# An antibody Fv against a YlbF family regulator

How does an antibody hold on to a helical surface where carboxylates lie close to greasy side chains? Burying a charge costs hydration and calls for a polar partner, while aromatic rings ask for close packing. That was the problem posed by this site on a YlbF family regulator from Flexistipes. The structures and effects described here came from a structural model, so they are plausible predictions that no experiment has verified.

The target: MRREAFELKKEITIMEDFAEAEEIKGEIEELEKARNDFDAIYNKLSDEDKAWLNEQFFKWIELYSGNCGSGCGTCGASCG

The starting Fv: VH: EVQLVESGGGLVQPGGSLRLSCAASGFTLIRHKTHWVRQAPGKGLEWVASISVYYGRISYADSVKGRFTISADTSKNTAYLQMNSLRAEDTAVYYCARGFTVGMSYWGQGTLVTVSS VL: DIQMTQSPSSLSASVGDRVTITCRASQSVSTDLAWYQQKPGKAPKLLIYSTYFLQSGVPSRFSGSRSGTDFTLTISSLQPEDFATYYCQQYYTSVYTFGQGTKVEIK

Modelled complex:
Amino acid sequence: MRREAFELKKEITIMEDFAEAEEIKGEIEELEKARNDFDAIYNKLSDEDKAWLNEQFFKWIELYSGNCGSGCGTCGASCG
Amino acid sequence: EVQLVESGGGLVQPGGSLRLSCAASGFTLIRHKTHWVRQAPGKGLEWVASISVYYGRISYADSVKGRFTISADTSKNTAYLQMNSLRAEDTAVYYCARGFTVGMSYWGQGTLVTVSS
Amino acid sequence: DIQMTQSPSSLSASVGDRVTITCRASQSVSTDLAWYQQKPGKAPKLLIYSTYFLQSGVPSRFSGSRSGTDFTLTISSLQPEDFATYYCQQYYTSVYTFGQGTKVEIK
């Protein structure tokens, strides 16, 4: 269940990013369903699995939100 | 190492202008929202303005619309807050912060703006 | 605009106590809710984002939960370094709003 929660949180994050880009905040029923499904899974996780999920998502979101995605070729550097 | 450094605070008279800077290092401003959040002495946090360069989006709190302008210079990796028509109620510590879908994860140290006769 | 109402405004507690702070949104913010800690003279520090997730370096005694538009920050066993002011914040809309703050003081 912990890997399913991680994959779902990543999908939610991508949908949130898309919703902001298209200015359709609060109008995506699929997003709210996915968030509710995540809540259900999350509430069944052990504390150990919640900690694992927290660590994995933190690593993923730092890459996704993208020092490496800036097009400058060096993670953590400002683009010049 | 992610850092945000505010500068440009000071004492200014009502009706005056001031420009704050937020120099970012350890990440590129383009891919993140940059926020200005202020805190009047002894008061809570108040969001002021945000910019997303990647999505071309700017937003302002109603209390500052028409008086404040947020901008960014991606070549300097720096965000700005141009504050015009300043009022006594704008007196606050001004923080810049970085956010994305994860809240405001990094904050600068703040710069004090005092608007007083 | 979405109003964020924190409860209580202040509380007194002893080291080791379980502390619960509540934040109610005036409308749905889904899970786009963060908690911040602020000590006097310091910038706020992100504790929790996306309702549940601890920021790096935040101790596991902090946790977040929600029921609809009611959000809760829990400190399972209060430590001396936890005496601070806590803010919730929604980032669901592009007009961000903070709760008014909850001051946690030594009893």
């Amino acid at each position: 269940m912990r890997r399913e929660a991680f994959e779902l949180k990543k999908e939610i994050t991508i949908m949130e990013d898309f919703a902001e880009a298209e200015e359709i905040k609060g109008e995506i029923e699929e997003l709210e369903k996915a968030r509710n499904d995540f809540d259900a899974i999350y509430n069944k996780l052990s504390d150990e699995d919640k900690a694992w999920l927290n660590e994995q998502f933190f690593k993923w979101i730092e890459l996704y939100s993208g020092n490496c995605g800036s097009g400058c070729g060096t993670c953590g550097a400002s683009c010049g | 190492e992610v850092q945000l450094v505010e500068s440009g605070g000071g004492l200014v008279q009502p009706g005056g202008s001031l420009r704050l800077s937020c120099a970012a290092s350890g990440f590129t401003l383009i891919r993140h929202k940059t926020h200005w959040v202020r805190q009047a002495p002894g008061k809570g946090l108040e969001w002021v303005a945000s910019i997303s360069v990647y999505y071309g989006r700017i937003s302002y709190a109603d209390s500052v619309k028409g008086r404040f302008t947020i901008s960014a210079d991606t070549s300097k990796n720096t965000a700005y807050l141009q504050m015009n028509s300043l009022r006594a109620e704008d007196t606050a510590v001004y923080y810049c912060a970085r956010g994305f879908t994860v809240g405001m994860s990094y904050w600068g140290q703040g710069t004090l703006v005092t608007v007083s006769s | 605009d979405i109003q964020m109402t924190q409860s209580p405004s202040s509380l007194s507690a002893s080291v080791g106590d379980r502390v619960t702070i509540t934040c109610r949104a005036s409308q749905s913010v889904s899970t786009d809710l963060a908690w911040y800690q602020q000590k006097p003279g310091k910038a706020p520090k992100l504790l929790i984002y996306s309702t549940y997730f601890l920021q790096s370096g935040v101790p596991s005694r902090f946790s977040g939960s929600r029921s609809g538009t009611d959000f809760t920050l829990t400190i399972s066993s209060l430590q001396p370094e936890d005496f601070a002011t806590y803010y919730c914040q929604q980032y669901y809309t592009s007009v961000y709003t903070f709760g008014q703050g909850t001051k946690v003081e030594i009893k």

H: and L: mark the heavy and light chains, target residues have no prefix, and numbering is sequential along each chain. Each mutant was built on the reference, the best design up to that point.

## 1. H:Y55W/L:Y52Q

In CDR-H2, H:Y55 hydrogen-bonded to D17 and lay against A21. In CDR-L2, L:Y52 packed against F38, D39 and Y42, with a hydrogen bond to D39. The modelled interface deteriorated sharply. No reliable pose emerged, so either tyrosine could have been the costly loss.

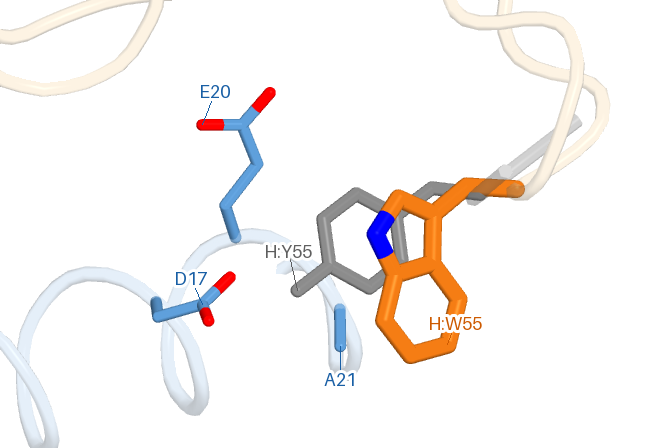
H:Y55W laid onto the reference pose near D17, E20 and A21, with the old side chain gray, the new one orange and the target blue. Each close-up shows one of several predicted models, with close polar atoms joined by dashes; the text counts only contacts that most of the models share.

## 2. H:T28Q/H:Y55F/H:F100S/L:Y52I

Both tyrosines changed again, along with H:T28, which had no lasting contact, and H:F100, which rested on D17, I61, Y64 and S65 from CDR-H3. Again the modelled interface deteriorated badly, and the pose was uncertain. Losing hydroxyls and aromatic surface together may have been too much.

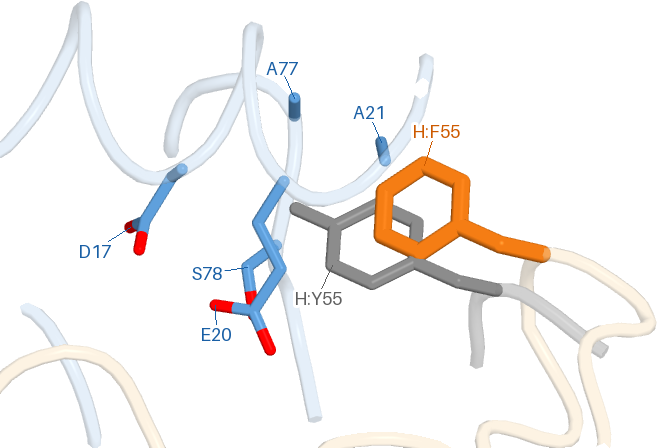
H:Y55F near D17, E20 and A21.

## 3. H:F27D/H:R98Y/L:Y52H/L:F53W

H:F27 grazed N67, and H:R98 grazed E62 and N67. Next to L:Y52, L:F53 nestled among K9, F38, L53, N54 and F57. The modelled interface deteriorated, though less severely. Without a dependable pose, contacts could not explain why.

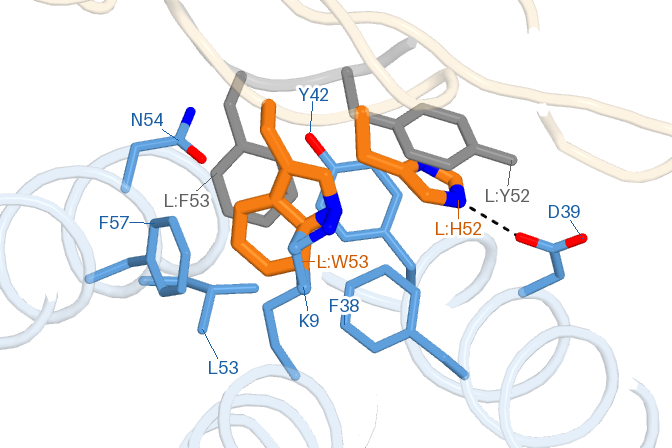
L:F53W and L:Y52H with K9, F38, D39, Y42 and F57.

## 4. H:F27L/H:R98K/H:F100I/L:F53M

This mutant kept the broad character of the peripheral H:F27 and H:R98 and the closely packed H:F100 and L:F53. The modelled interface held about level, and the reference stayed. H:I100 still touched I61 and Y64, while L:M53 reached F38, L53, N54 and F57. Apparently, hydrophobic chains could stand in for these rings, at least in this combination.

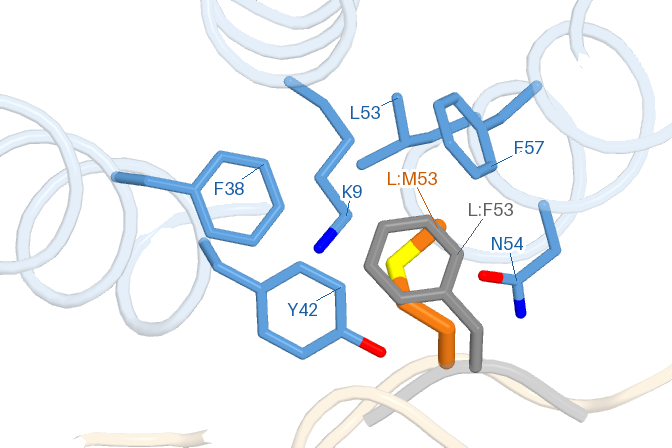
L:F53M among K9, F38, L53, N54 and F57.

## 5. L:S50G

L:S50, in CDR-L2, hydrogen-bonded to K9. Removing its side chain left the modelled interface essentially unchanged, and serine was retained. Glycine made no steady contact, which suggests that the bond was worth little.

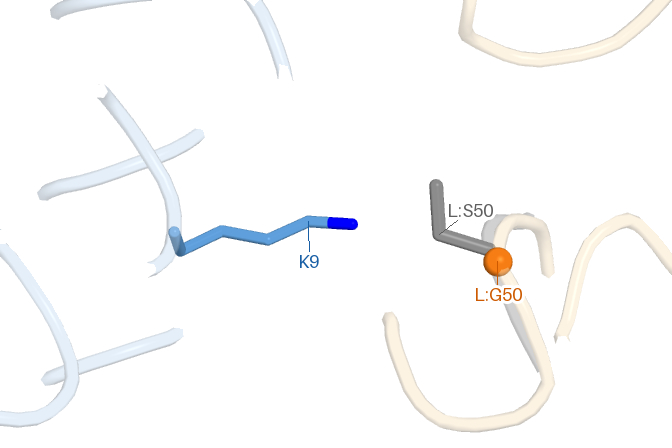
L:S50G beside K9.

## 6. H:L29N/H:H32I

In CDR-H1, H:L29 had no regular partner, whereas H:H32 touched S65 and hydrogen-bonded to its backbone. The modelled interface improved, making this mutant the reference. H:N29 took over both contacts, H:I32 made none, and H:R31 gained a bond to the Y64 backbone. The loop may have fitted this helix end better, though neither mutation was tested alone.

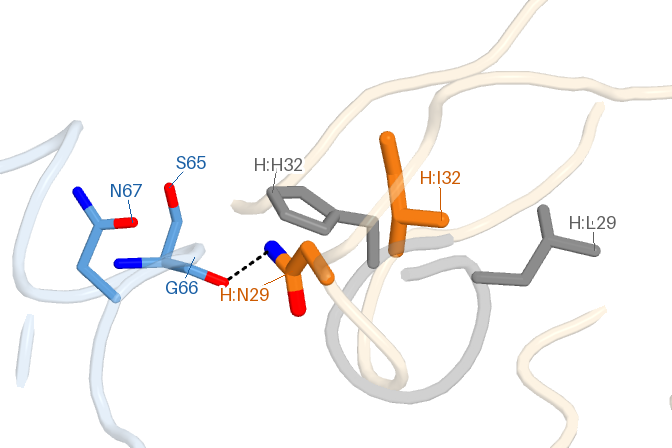
H:L29N and H:H32I near S65, G66 and N67.

## 7. H:K33Y

H:K33, also in CDR-H1, formed a salt bridge with E20. With tyrosine there, the modelled interface barely shifted, so lysine stayed. H:Y33 packed against E20 and hydrogen-bonded to it; a neutral donor seemed to serve about as well as a charge.

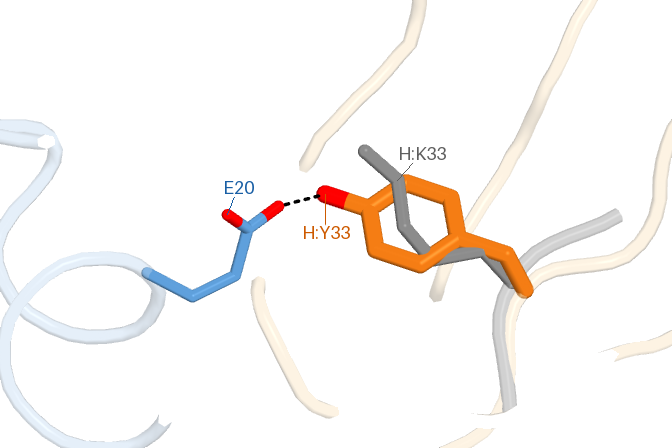
H:K33Y beside E20.

## 8. H:N29Y/H:F100Y/H:S105T/L:Y92K

H:N29 held the S65 backbone, H:F100 covered I61 and its neighbours, and H:S105 had no steady contact. L:Y92, in CDR-L3, hydrogen-bonded to E32. A large deterioration of the modelled interface followed. H:Y29 lay against N67 without the backbone bond, H:Y100 kept only S65, and L:K92 paired with E32 but approached R35. Lost anchoring and charge repulsion could both have contributed.

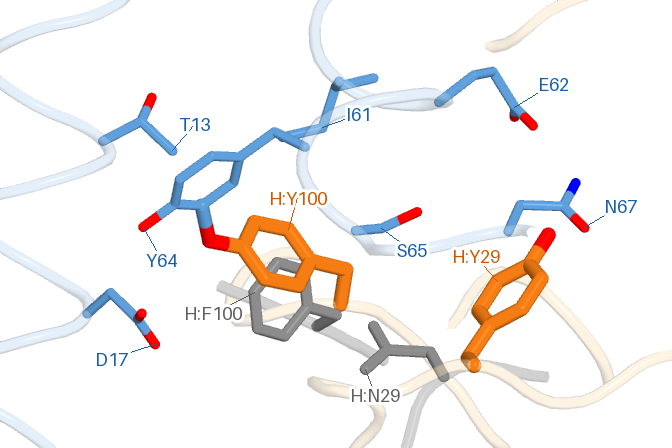
H:F100Y and H:N29Y around I61, Y64, S65 and N67.

## 9. L:D32N

L:D32, in CDR-L1, formed a salt bridge with R35 but sat near the like-charged E16. The modelled interface improved, and asparagine joined the reference. L:N32 gave up the bridge and hydrogen-bonded to E16. An amide is nearly the same shape as a carboxylate but can donate hydrogen bonds, so relieving the repulsion probably outweighed the lost ion pair.

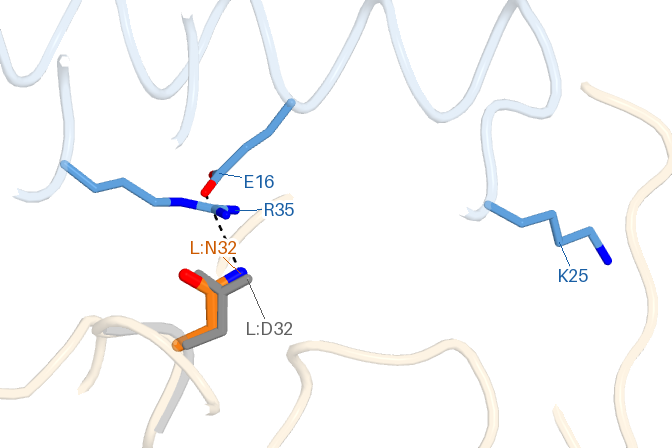
L:D32N with E16, K25 and R35.

## 10. H:R31T/H:F100W/L:Y52D/L:F53R

H:R31 linked D17, through a salt bridge, to the Y64 backbone. H:F100, L:Y52 and L:F53 supplied aromatic packing. The modelled interface deteriorated steeply, leaving no trustworthy pose. Placing charges against the hydrophobic patch around F38 was one plausible cause among several.

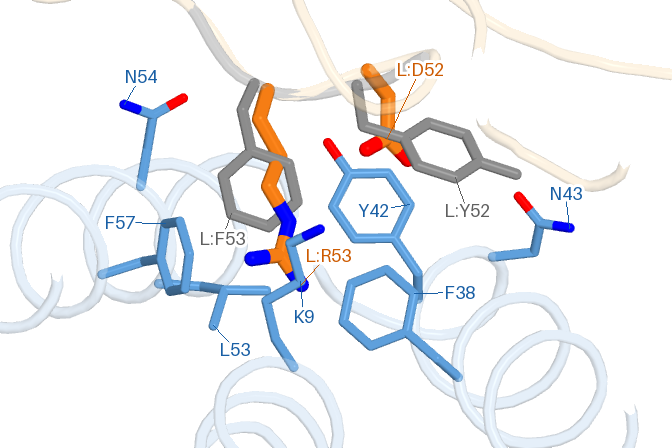
L:F53R and L:Y52D laid onto the reference pose near K9, F38, Y42 and F57.

## 11. H:R31V/L:Y92K

H:R31 still held D17 and Y64, while L:Y92 now hydrogen-bonded to E27 and leaned on R35. Here the modelled interface deteriorated greatly. H:V31 merely touched C68, and L:K92 bridged to E27 and E32 but crowded R35. The new ion pairs apparently could not offset that repulsion, the missing arginine, or both.

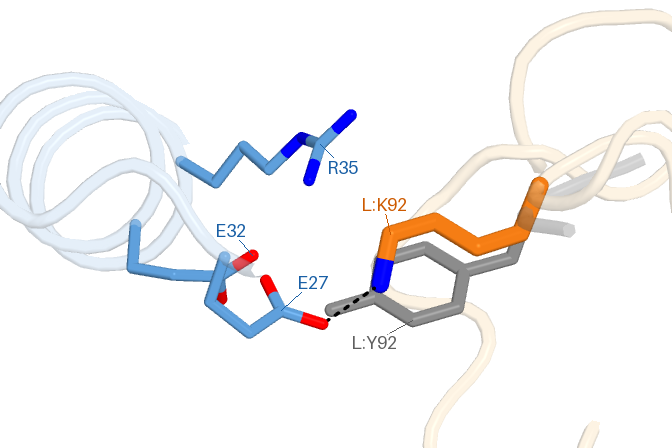
L:Y92K among E27, E32 and R35.

## 12. H:R31M/H:T101Q/L:Y49K/L:Y52L

Besides H:R31 and L:Y52, with their bonds to D17 and D39, this mutant changed H:T101, which skimmed T13, E16, D17 and I61, and the framework residue L:Y49, which rested on F57. The modelled interface suffered a major deterioration. No pose was convincing, so blaming the lost arginine or rings remains conjecture.

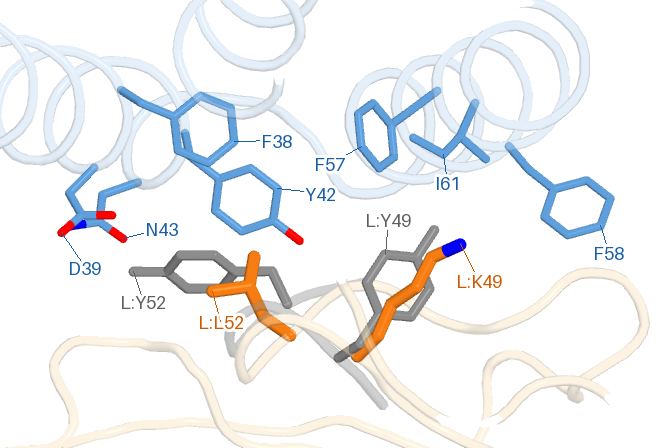
L:Y52L and L:Y49K near F38, D39, Y42 and F57.

## 13. H:S52R/H:T101L/L:S30R/L:Y92I

H:S52, in CDR-H2, scarcely reached E20, and H:T101 made only glancing contacts. L:S30 and L:Y92 both touched R35, the tyrosine also bonding to E27. The modelled interface improved, and all these mutations entered the reference.

H:R52 formed salt bridges with D17 and E20, as H:Y55 lost its bond to D17. H:L101 settled against T13, D17, I61 and Y64. L:R30 reached E32, D39 and N36 despite lying near R35, which L:I92 only brushed. Better charge pairing and fuller packing probably helped, but their shares were not separated.

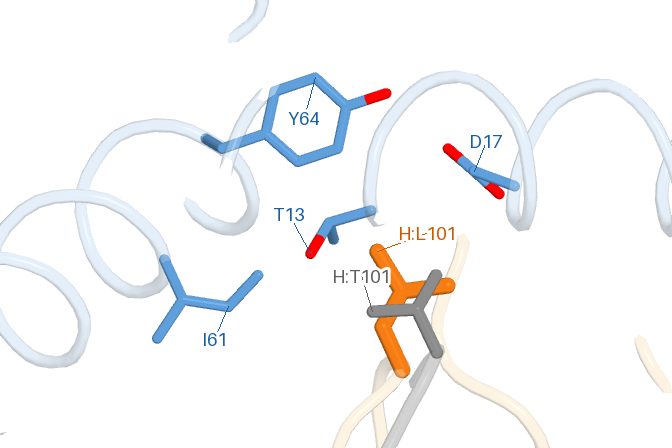
H:T101L with T13, D17, I61 and Y64.

## 14. L:F53G/L:S94I

L:F53 packed against K9, L53, N54 and F57, while L:S94, in CDR-L3, had no steady partner. The modelled interface deteriorated markedly. L:I94 found E20, but L:G53 hardly touched even N54, and the backbone bond from L:L54 to N54 disappeared. Since methionine had been tolerated at L:53, lost hydrophobic bulk was a likely cause.

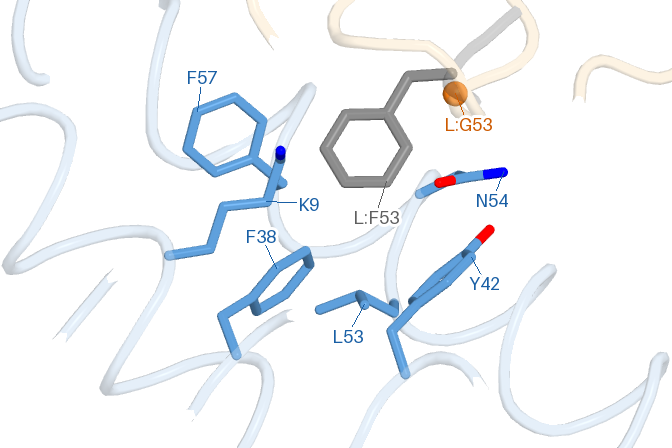
L:F53G amid K9, F38, L53, N54 and F57.

## 15. H:N29L/L:S50L

H:N29 hydrogen-bonded to the S65 backbone, and L:S50 to K9. With leucine at both, the modelled interface deteriorated heavily and no credible pose remained. Neither H:29 nor H:32 now had a side chain able to bond to S65. And because glycine had been harmless at L:50, any damage there more likely came from crowding than from the missing bond.

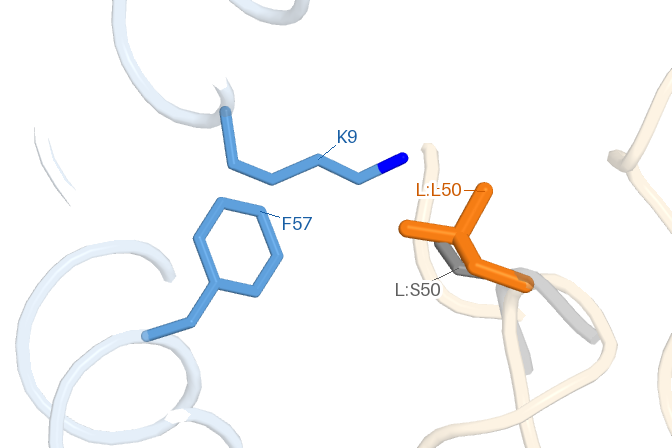
L:S50L near K9 and F57.

## What this target asks of a binder

Mutant 13 was the best design, with a confidently modelled interface far better than the starting one. It carried H:L29N/H:H32I/H:S52R/H:T101L/L:S30R/L:D32N/L:Y92I.

Its sequence: VH: EVQLVESGGGLVQPGGSLRLSCAASGFTNIRIKTHWVRQAPGKGLEWVASIRVYYGRISYADSVKGRFTISADTSKNTAYLQMNSLRAEDTAVYYCARGFLVGMSYWGQGTLVTVSS VL: DIQMTQSPSSLSASVGDRVTITCRASQSVRTNLAWYQQKPGKAPKLLIYSTYFLQSGVPSRFSGSRSGTDFTLTISSLQPEDFATYYCQQYITSVYTFGQGTKVEIK

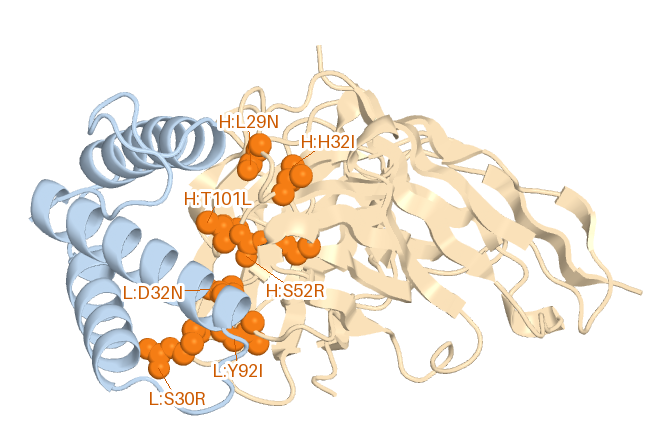
The final complex, with the target pale blue, the binder pale orange and side chains that differ from the start as orange spheres.

The predictions favor cations or hydrogen-bond donors facing the acids: H:R31, H:K33 and H:R52 around D17 and E20, H:R57 at E23, and L:R30 and L:R66 around E32 and D39. The clearest lesson, from a single mutation, was a neutral amide at L:32 beside E16. At the helix end, they favor H:N29 bonding to the S65 backbone.

They also favor hydrophobic bulk at H:100 and H:101 over I61 and Y64, and at L:49 and L:53 against F57. Tyrosine remains the safest choice at L:52, beside Y42, and L:50 is best kept small.

The changes to avoid are an acid beside E16, a stripped side chain at L:53, lysine at L:92, and replacing H:R31 or L:Y52. Apart from the first, these warnings rest on combined mutations, so each is an inference about predicted binding.